The target is a Rieske domain-containing protein from Gammaproteobacteria.

Target sequence: MQLIAFESSGHDTVIKTALKYIQMRRGEHGEITFKDMTCQHRGGPLTHGSEDEESVTCPWHGRKTRKCRIPYLDIPYVQNRGAVWVGLQDFQRLIQNV

Starting minibinder sequence: SFKRAKKYAKEFERALIRAMIRYLNSGKDMAEVVEKAAKKHVREVEKRLEGKELREFKKEVKEISGVYLNLYNEAKKKFTKKAFKEILEMQLQ

All structures and changes in binding described here are computed predictions, not laboratory measurements.

What happens when the binder's Leu71, in helix 3, changes to Met? The modelled interaction gets stronger, and this mutant becomes the parent sequence. Leucine rests against target Val78 and Asn80, whereas methionine meets Asn80 and Trp85, and binder Tyr68 gains a hydrogen bond to Asn80. A flexible, unbranched side chain may fit these strands more easily.

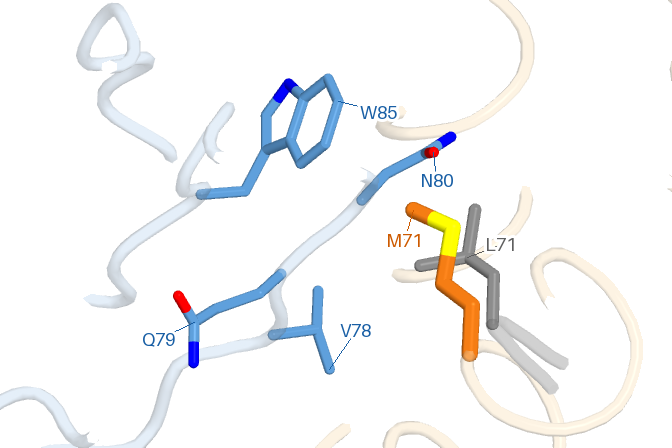
Leu71 to Met, with the old side chain gray, the new one orange, and target Val78, Gln79, Asn80 and Trp85 blue. Throughout, dashed lines are the polar contacts of just the one model drawn; the text follows the consensus of the predictions, so the two can differ.

How do Val34 to Ile in helix 2 and Val67 to Asp in helix 3 fare together? Predicted affinity increases, and both replacements join the parent sequence. Position 34 has no lasting contact with the target before or after. Asp67 keeps valine's contact with target Arg81 and adds a salt bridge, the likeliest source of the gain. Binder Glu13 and Tyr68 also settle against Arg81, while Tyr68 and Gln91 lose hydrogen bonds to target Asn80.

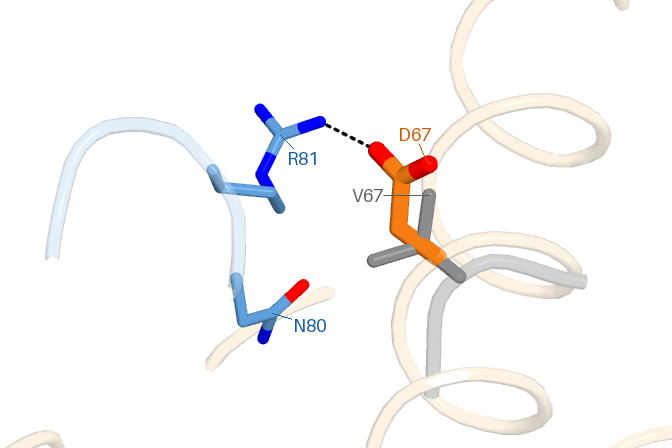
Val67 to Asp, beside target Asn80 and Arg81.

What about Glu13 to Ile in helix 1, with Phe79 to Leu in the loop after helix 3? The pair is predicted to destabilize the complex. Ile13 cannot form glutamate's salt bridge to target Arg81, and binder Tyr68 loses its contact there too. Phe79 covers target Met1, Leu3, Pro76, Tyr77 and Val78, but the smaller leucine reaches only Met1 and Val78. Either replacement could be responsible.

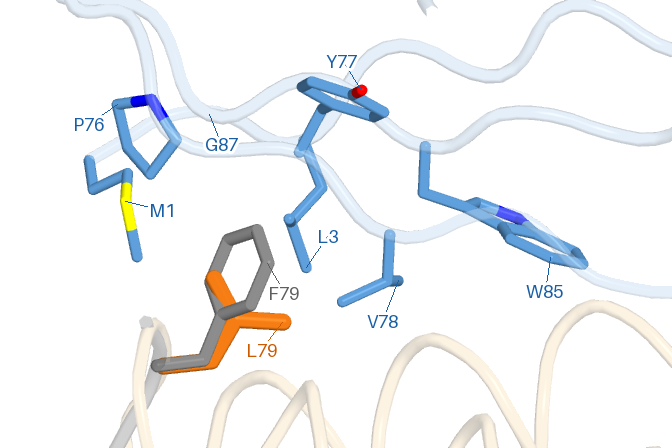
Phe79 to Leu, with target Met1, Leu3, Pro76, Tyr77 and Val78.

Does Phe84 to Ile in helix 4 matter? Predicted affinity is essentially unchanged, and the parent sequence stays. Neither side chain engages the target consistently, which probably explains the tolerance.

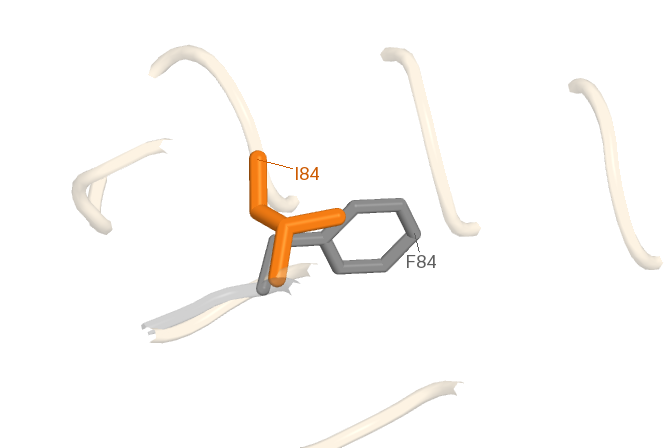
Phe84 to Ile, with no target residue close enough to draw.

What follows from Phe79 to Trp, together with Ala83 to Tyr in helix 4? The modelled interaction gets much weaker. Tryptophan keeps phenylalanine's partners and adds target Val86 and Gly87, while Tyr83 reaches target Met1 where alanine only grazed Leu3. Binder Lys78 trades its hydrogen bond to the backbone of target Tyr77 for a salt bridge with Asp74, and binder Glu13 packs less closely against target Arg81. The added bulk may distort the fit even as it touches more of the target.

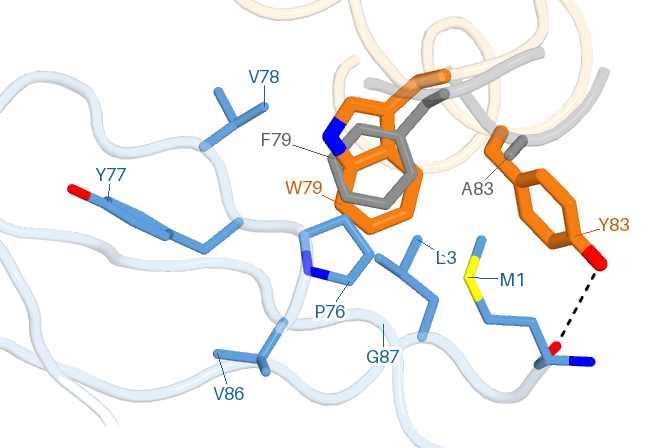
Phe79 to Trp and Ala83 to Tyr, with target Met1, Leu3, Tyr77, Val86 and Gly87.

How does the binder respond to Lys78 to Asp, at the end of helix 3, plus Phe79 to Met? The calculation strongly disfavors this mutant and cannot place it reliably on the target. Its contacts are therefore unknown, but aspartate cannot donate lysine's hydrogen bond to the backbone of target Tyr77, and methionine lacks the ring that covers the neighboring patch.

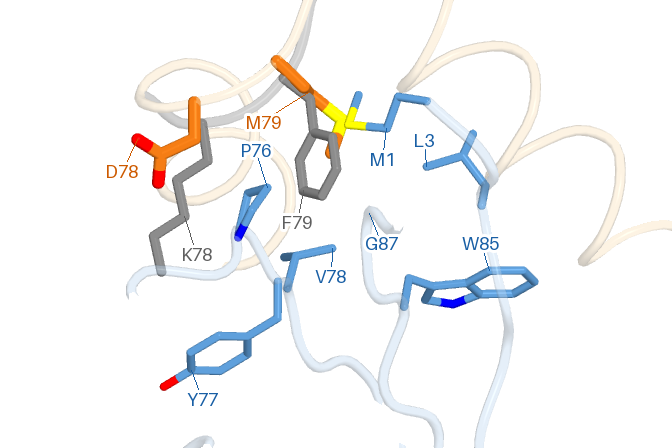
Lys78 to Asp and Phe79 to Met, overlaid on the parent's pose near target Met1, Leu3, Pro76, Tyr77 and Val78.

What do Ile64 to Trp and Met71 to Asn, both in helix 3, do? Predicted affinity decreases sharply, and no dependable bound structure emerges. In the parent sequence, Ile64 only brushes target Arg81, and Met71 lies against target Val78 and Asn80. A short polar asparagine may give up that packing, and tryptophan may crowd the interface.

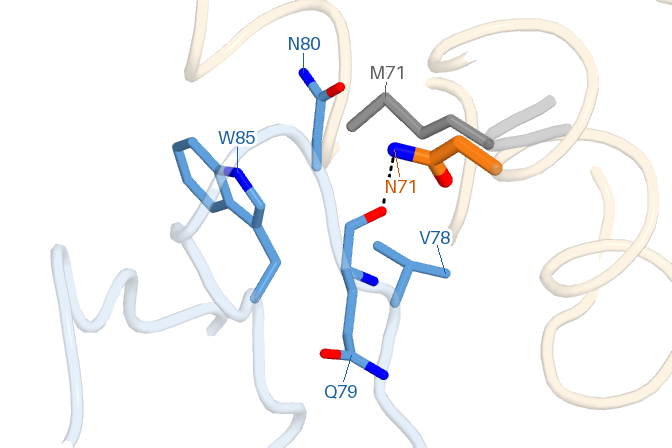
Met71 to Asn, with target Val78, Gln79, Asn80 and Trp85.

What is the effect of Ala75 to Val in helix 3 with Met90 to Arg in helix 4? These replacements are expected to reduce affinity. Valine presses on target Val78, which alanine hardly reached, and Arg90 keeps methionine's contact with target Trp85 while hydrogen bonding to the Leu3 backbone. However, binder Glu13, Met71 and Glu86 lose packing against target Arg81, Val78 and Leu3, respectively, which may outweigh the additions.

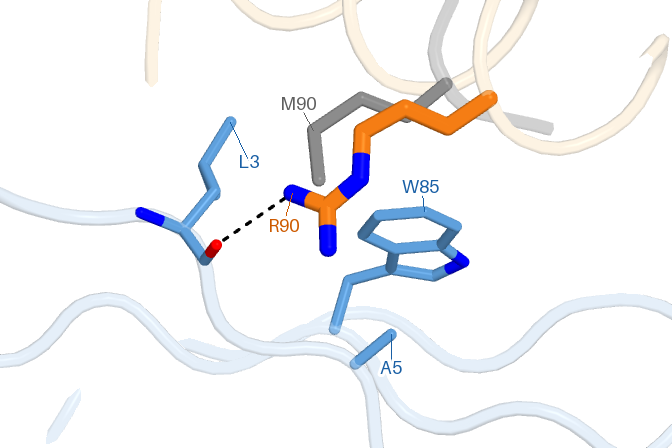
Met90 to Arg, near target Leu3, Ala5 and Trp85.

Suppose Ala83 to His accompanies Phe84 to Ile: what changes? The modelled interaction holds about steady, and neither replacement is kept. Histidine meets target Met1 and Leu3, where alanine scarcely touched Leu3, and position 84 still has no stable partner. The extra contact brings no evident benefit.

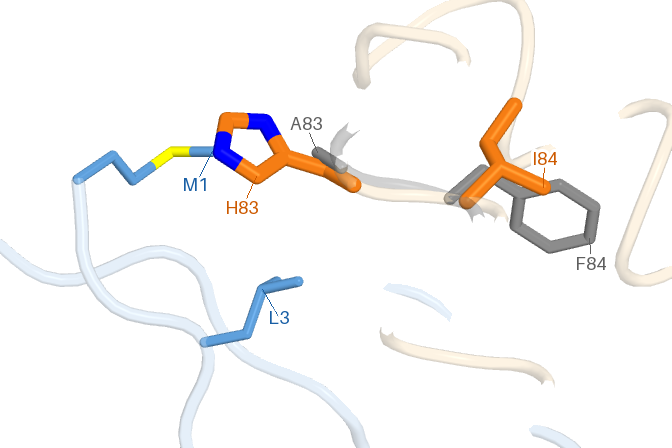
Ala83 to His and Phe84 to Ile, with target Met1 and Leu3.

How does helix 3 take Tyr68 to Asn and Ala75 to His? The mutant is predicted to destabilize the complex greatly, leaving its position uncertain. Asparagine removes the ring that lay against target Arg81, and histidine puts a larger, polar group where alanine just reached target Val78. Lost packing, crowding or both could be the cause.

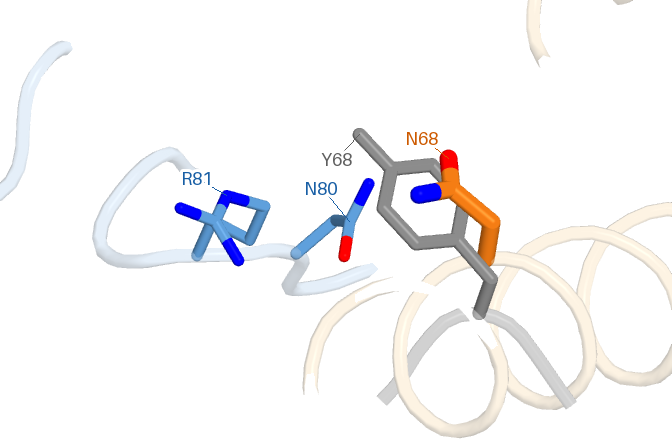
Tyr68 to Asn, beside target Asn80 and Arg81.

What comes of Met71 to Arg with Lys78 to Asn? Predicted affinity falls steeply, with no clear binding arrangement. Arginine brings a charge to the spot where methionine contacts target Val78 and Asn80, and asparagine may be too short to reach the backbone of target Tyr77 as lysine does.

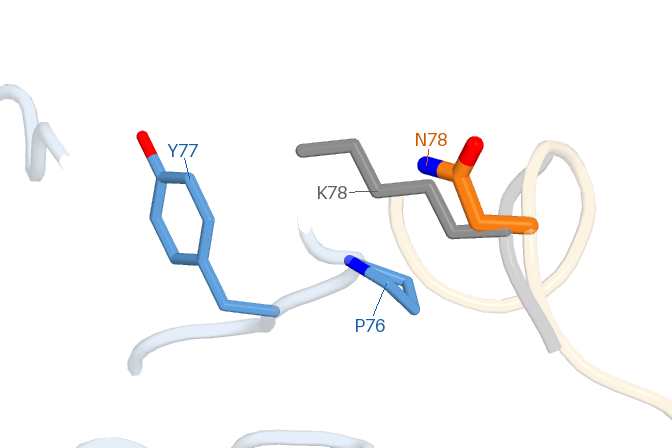
Lys78 to Asn, overlaid on the parent's pose beside target Pro76 and Tyr77.

And Ile64 to Thr with Phe79 to Asn? This pair is heavily disfavored by the calculation, which yields no trustworthy complex. Ile64 has only a glancing contact with target Arg81, so suspicion falls mainly on Asn79, a small polar substitute for a ring facing target Met1, Leu3 and Pro76 through Val78.

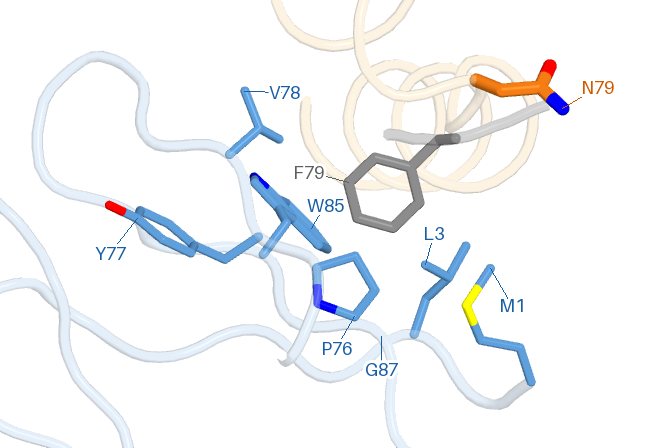
Phe79 to Asn, overlaid on the parent's pose with target Met1, Leu3, Pro76, Tyr77 and Val78.

What if two side chains trade places, Met71 to Phe and Phe79 to Met? The modelled interaction becomes far weaker. Phe71 adds target Gln79 and Trp85 to methionine's partners, and binder Lys78 gains contact with target Val78, but Met79 retains only Val78 from the ring's broad patch. Binder Glu13 and Glu86 also lose packing against target Arg81 and Leu3. A ring at 71 apparently cannot make up for one removed from 79.

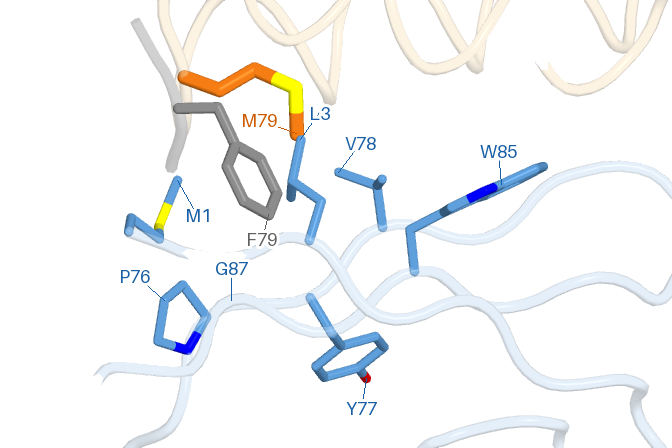
Phe79 to Met, with target Met1, Leu3, Pro76, Tyr77 and Val78.

Where do Ile64 to Leu and, in helix 4, Ile87 to Met lead? Predicted affinity stays about level, so the parent sequence is retained. Met87 contacts target Leu3 and Trp85 just as isoleucine does. Leu64 closes on target Arg81 and binder Phe79 reaches target Gly87, but binder Glu13 and Tyr68 stop packing against Arg81, and binder Met71 leaves target Val78. The gains and losses may cancel.

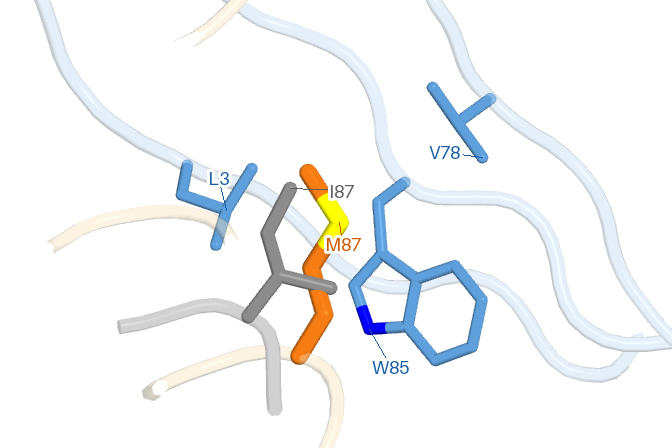
Ile87 to Met, with target Leu3, Val78 and Trp85.

What does Asp67 to Lys do on its own? It is expected to reduce affinity drastically, and the binder no longer has a well-defined position. Aspartate forms a salt bridge with target Arg81, whereas lysine would set one positive charge against another. This lone replacement shows that position 67 matters to the prediction, most likely through charge pairing.

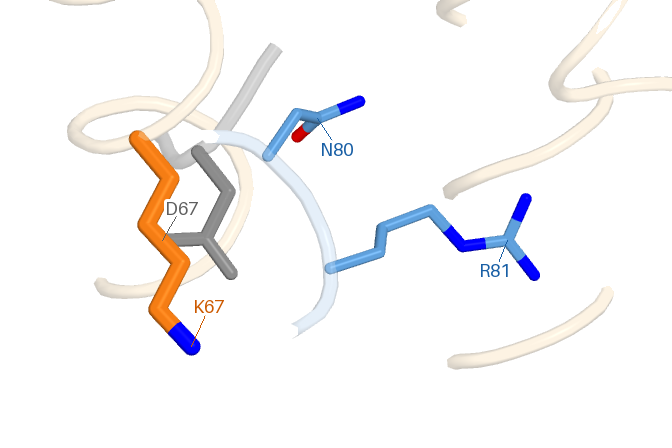
Asp67 to Lys, beside target Asn80 and Arg81.

How about Lys7 to Glu in helix 1? The calculation is about neutral, and the replacement is not carried forward. Neither residue keeps in touch with the target, so this charge reversal presumably has no interface pairing to disturb.

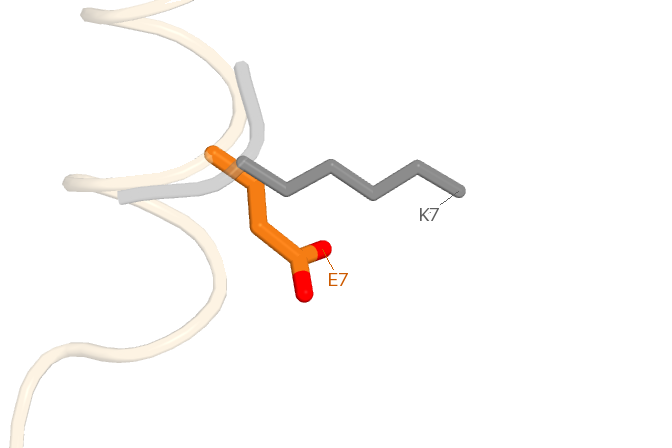
Lys7 to Glu, with no target residue near enough to show.

What results from Glu13 to Gly, paired with Gln91 to Met in helix 4? The pair is predicted to stabilize the complex, and the mutant becomes the parent sequence. Glycine gives up the packing and salt bridge with target Arg81. Met91 lies against target Trp85 as glutamine did, but its nonpolar side chain may suit the indole ring better. Binder Met90 also gains target Leu3, and binder Tyr68 shifts from target Arg81 to Asn80. Neither replacement is tested alone, so the credit cannot be divided.

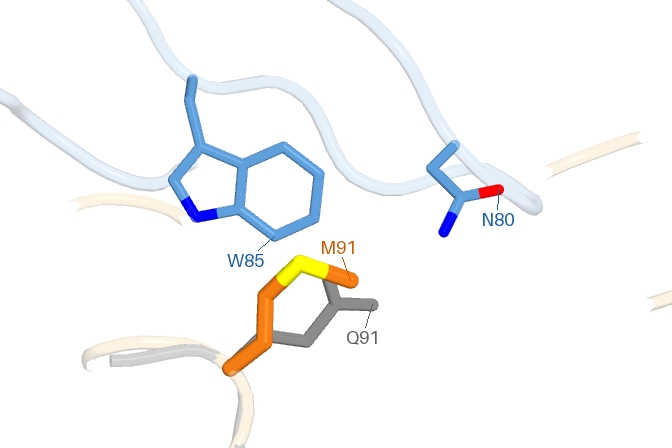
Gln91 to Met, with target Asn80 and Trp85.

How do Glu63 to Gln and Asp67 to Tyr, both in helix 3, affect this parent sequence? Predicted affinity decreases greatly, and the bound geometry is unresolved. Both remove negative charge near target Arg81. Glu63 only skims that residue, so losing the Asp67 salt bridge is the more plausible cause.

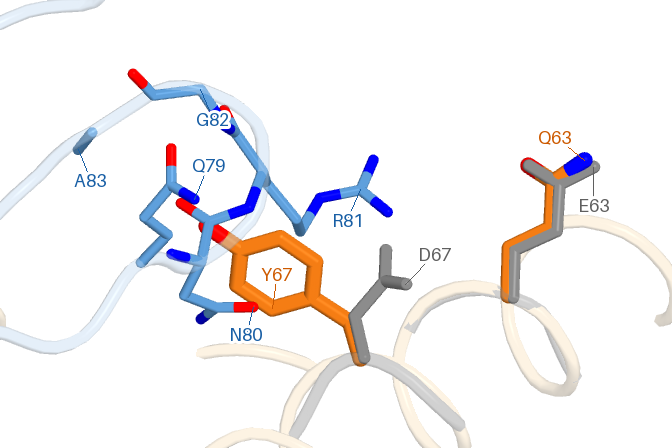
Glu63 to Gln and Asp67 to Tyr, overlaid on the parent's pose near target Gln79, Asn80 and Arg81.

What happens with Tyr68 to Glu and Phe79 to Tyr? The modelled interaction weakens severely, with no reliable structure to inspect. Glutamate removes the ring resting on target Asn80, while Tyr79 may push a hydroxyl into the largely nonpolar patch around target Leu3 and Val78. Either could account for the drop.

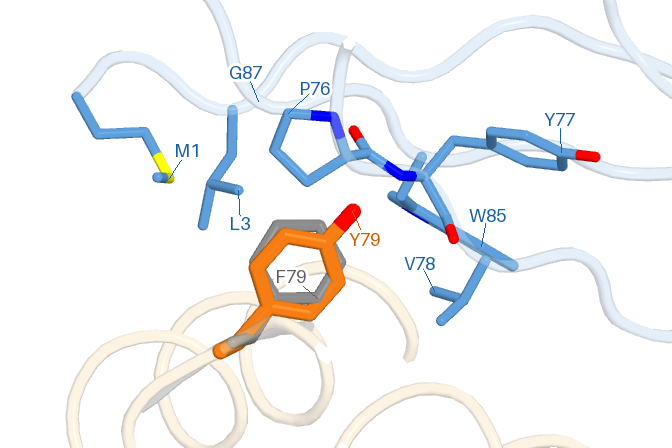
Phe79 to Tyr, overlaid on the parent's pose with target Met1, Leu3, Pro76, Tyr77 and Val78.

The best design overall carries Glu13 to Gly, Val34 to Ile, Val67 to Asp, Leu71 to Met and Gln91 to Met. Its modelled interaction is far stronger than that of the starting design, and its interface is predicted with confidence.

Final sequence: SFKRAKKYAKEFGRALIRAMIRYLNSGKDMAEVIEKAAKKHVREVEKRLEGKELREFKKEVKEISGDYLNMYNEAKKKFTKKAFKEILEMMLQ

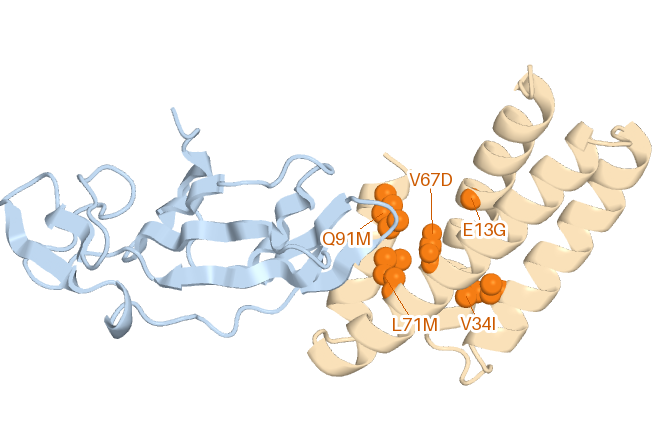
The whole final complex, with the target pale blue, the binder pale orange, and side chains that differ from the start as orange spheres.

Against this target, the predictions favor a binder that covers the strands with mostly nonpolar side chains and offers negative charge to the loop residue Arg81. In the final design, binder Asp67 and Glu60 form salt bridges with that arginine. Along helix 3, the favored set is an aromatic Tyr68 against target Asn80, a flexible Met71 over target Val78 and Asn80, and a long hydrogen bond donor, Lys78, reaching the backbone of target Tyr77.

In the binder's loop, Phe79 appears well matched to target Met1, Leu3 and Pro76 through Val78. Every mutant that alters it is disfavored, though each also carries another replacement. On helix 4, the predictions favor nonpolar side chains at 87, 90 and 91 around target Leu3 and Trp85, with binder Glu86 also resting on Leu3. Binder positions 7 and 84 tolerate the replacements tried.

The clearest thing to avoid is a positive charge at binder position 67. The paired replacements also argue, less directly, against polar or charged residues at 71, losing the ring at 68, shortening Lys78, and making 79 smaller, larger or more polar. Added contacts do not by themselves raise predicted affinity, particularly when existing ones are lost in exchange.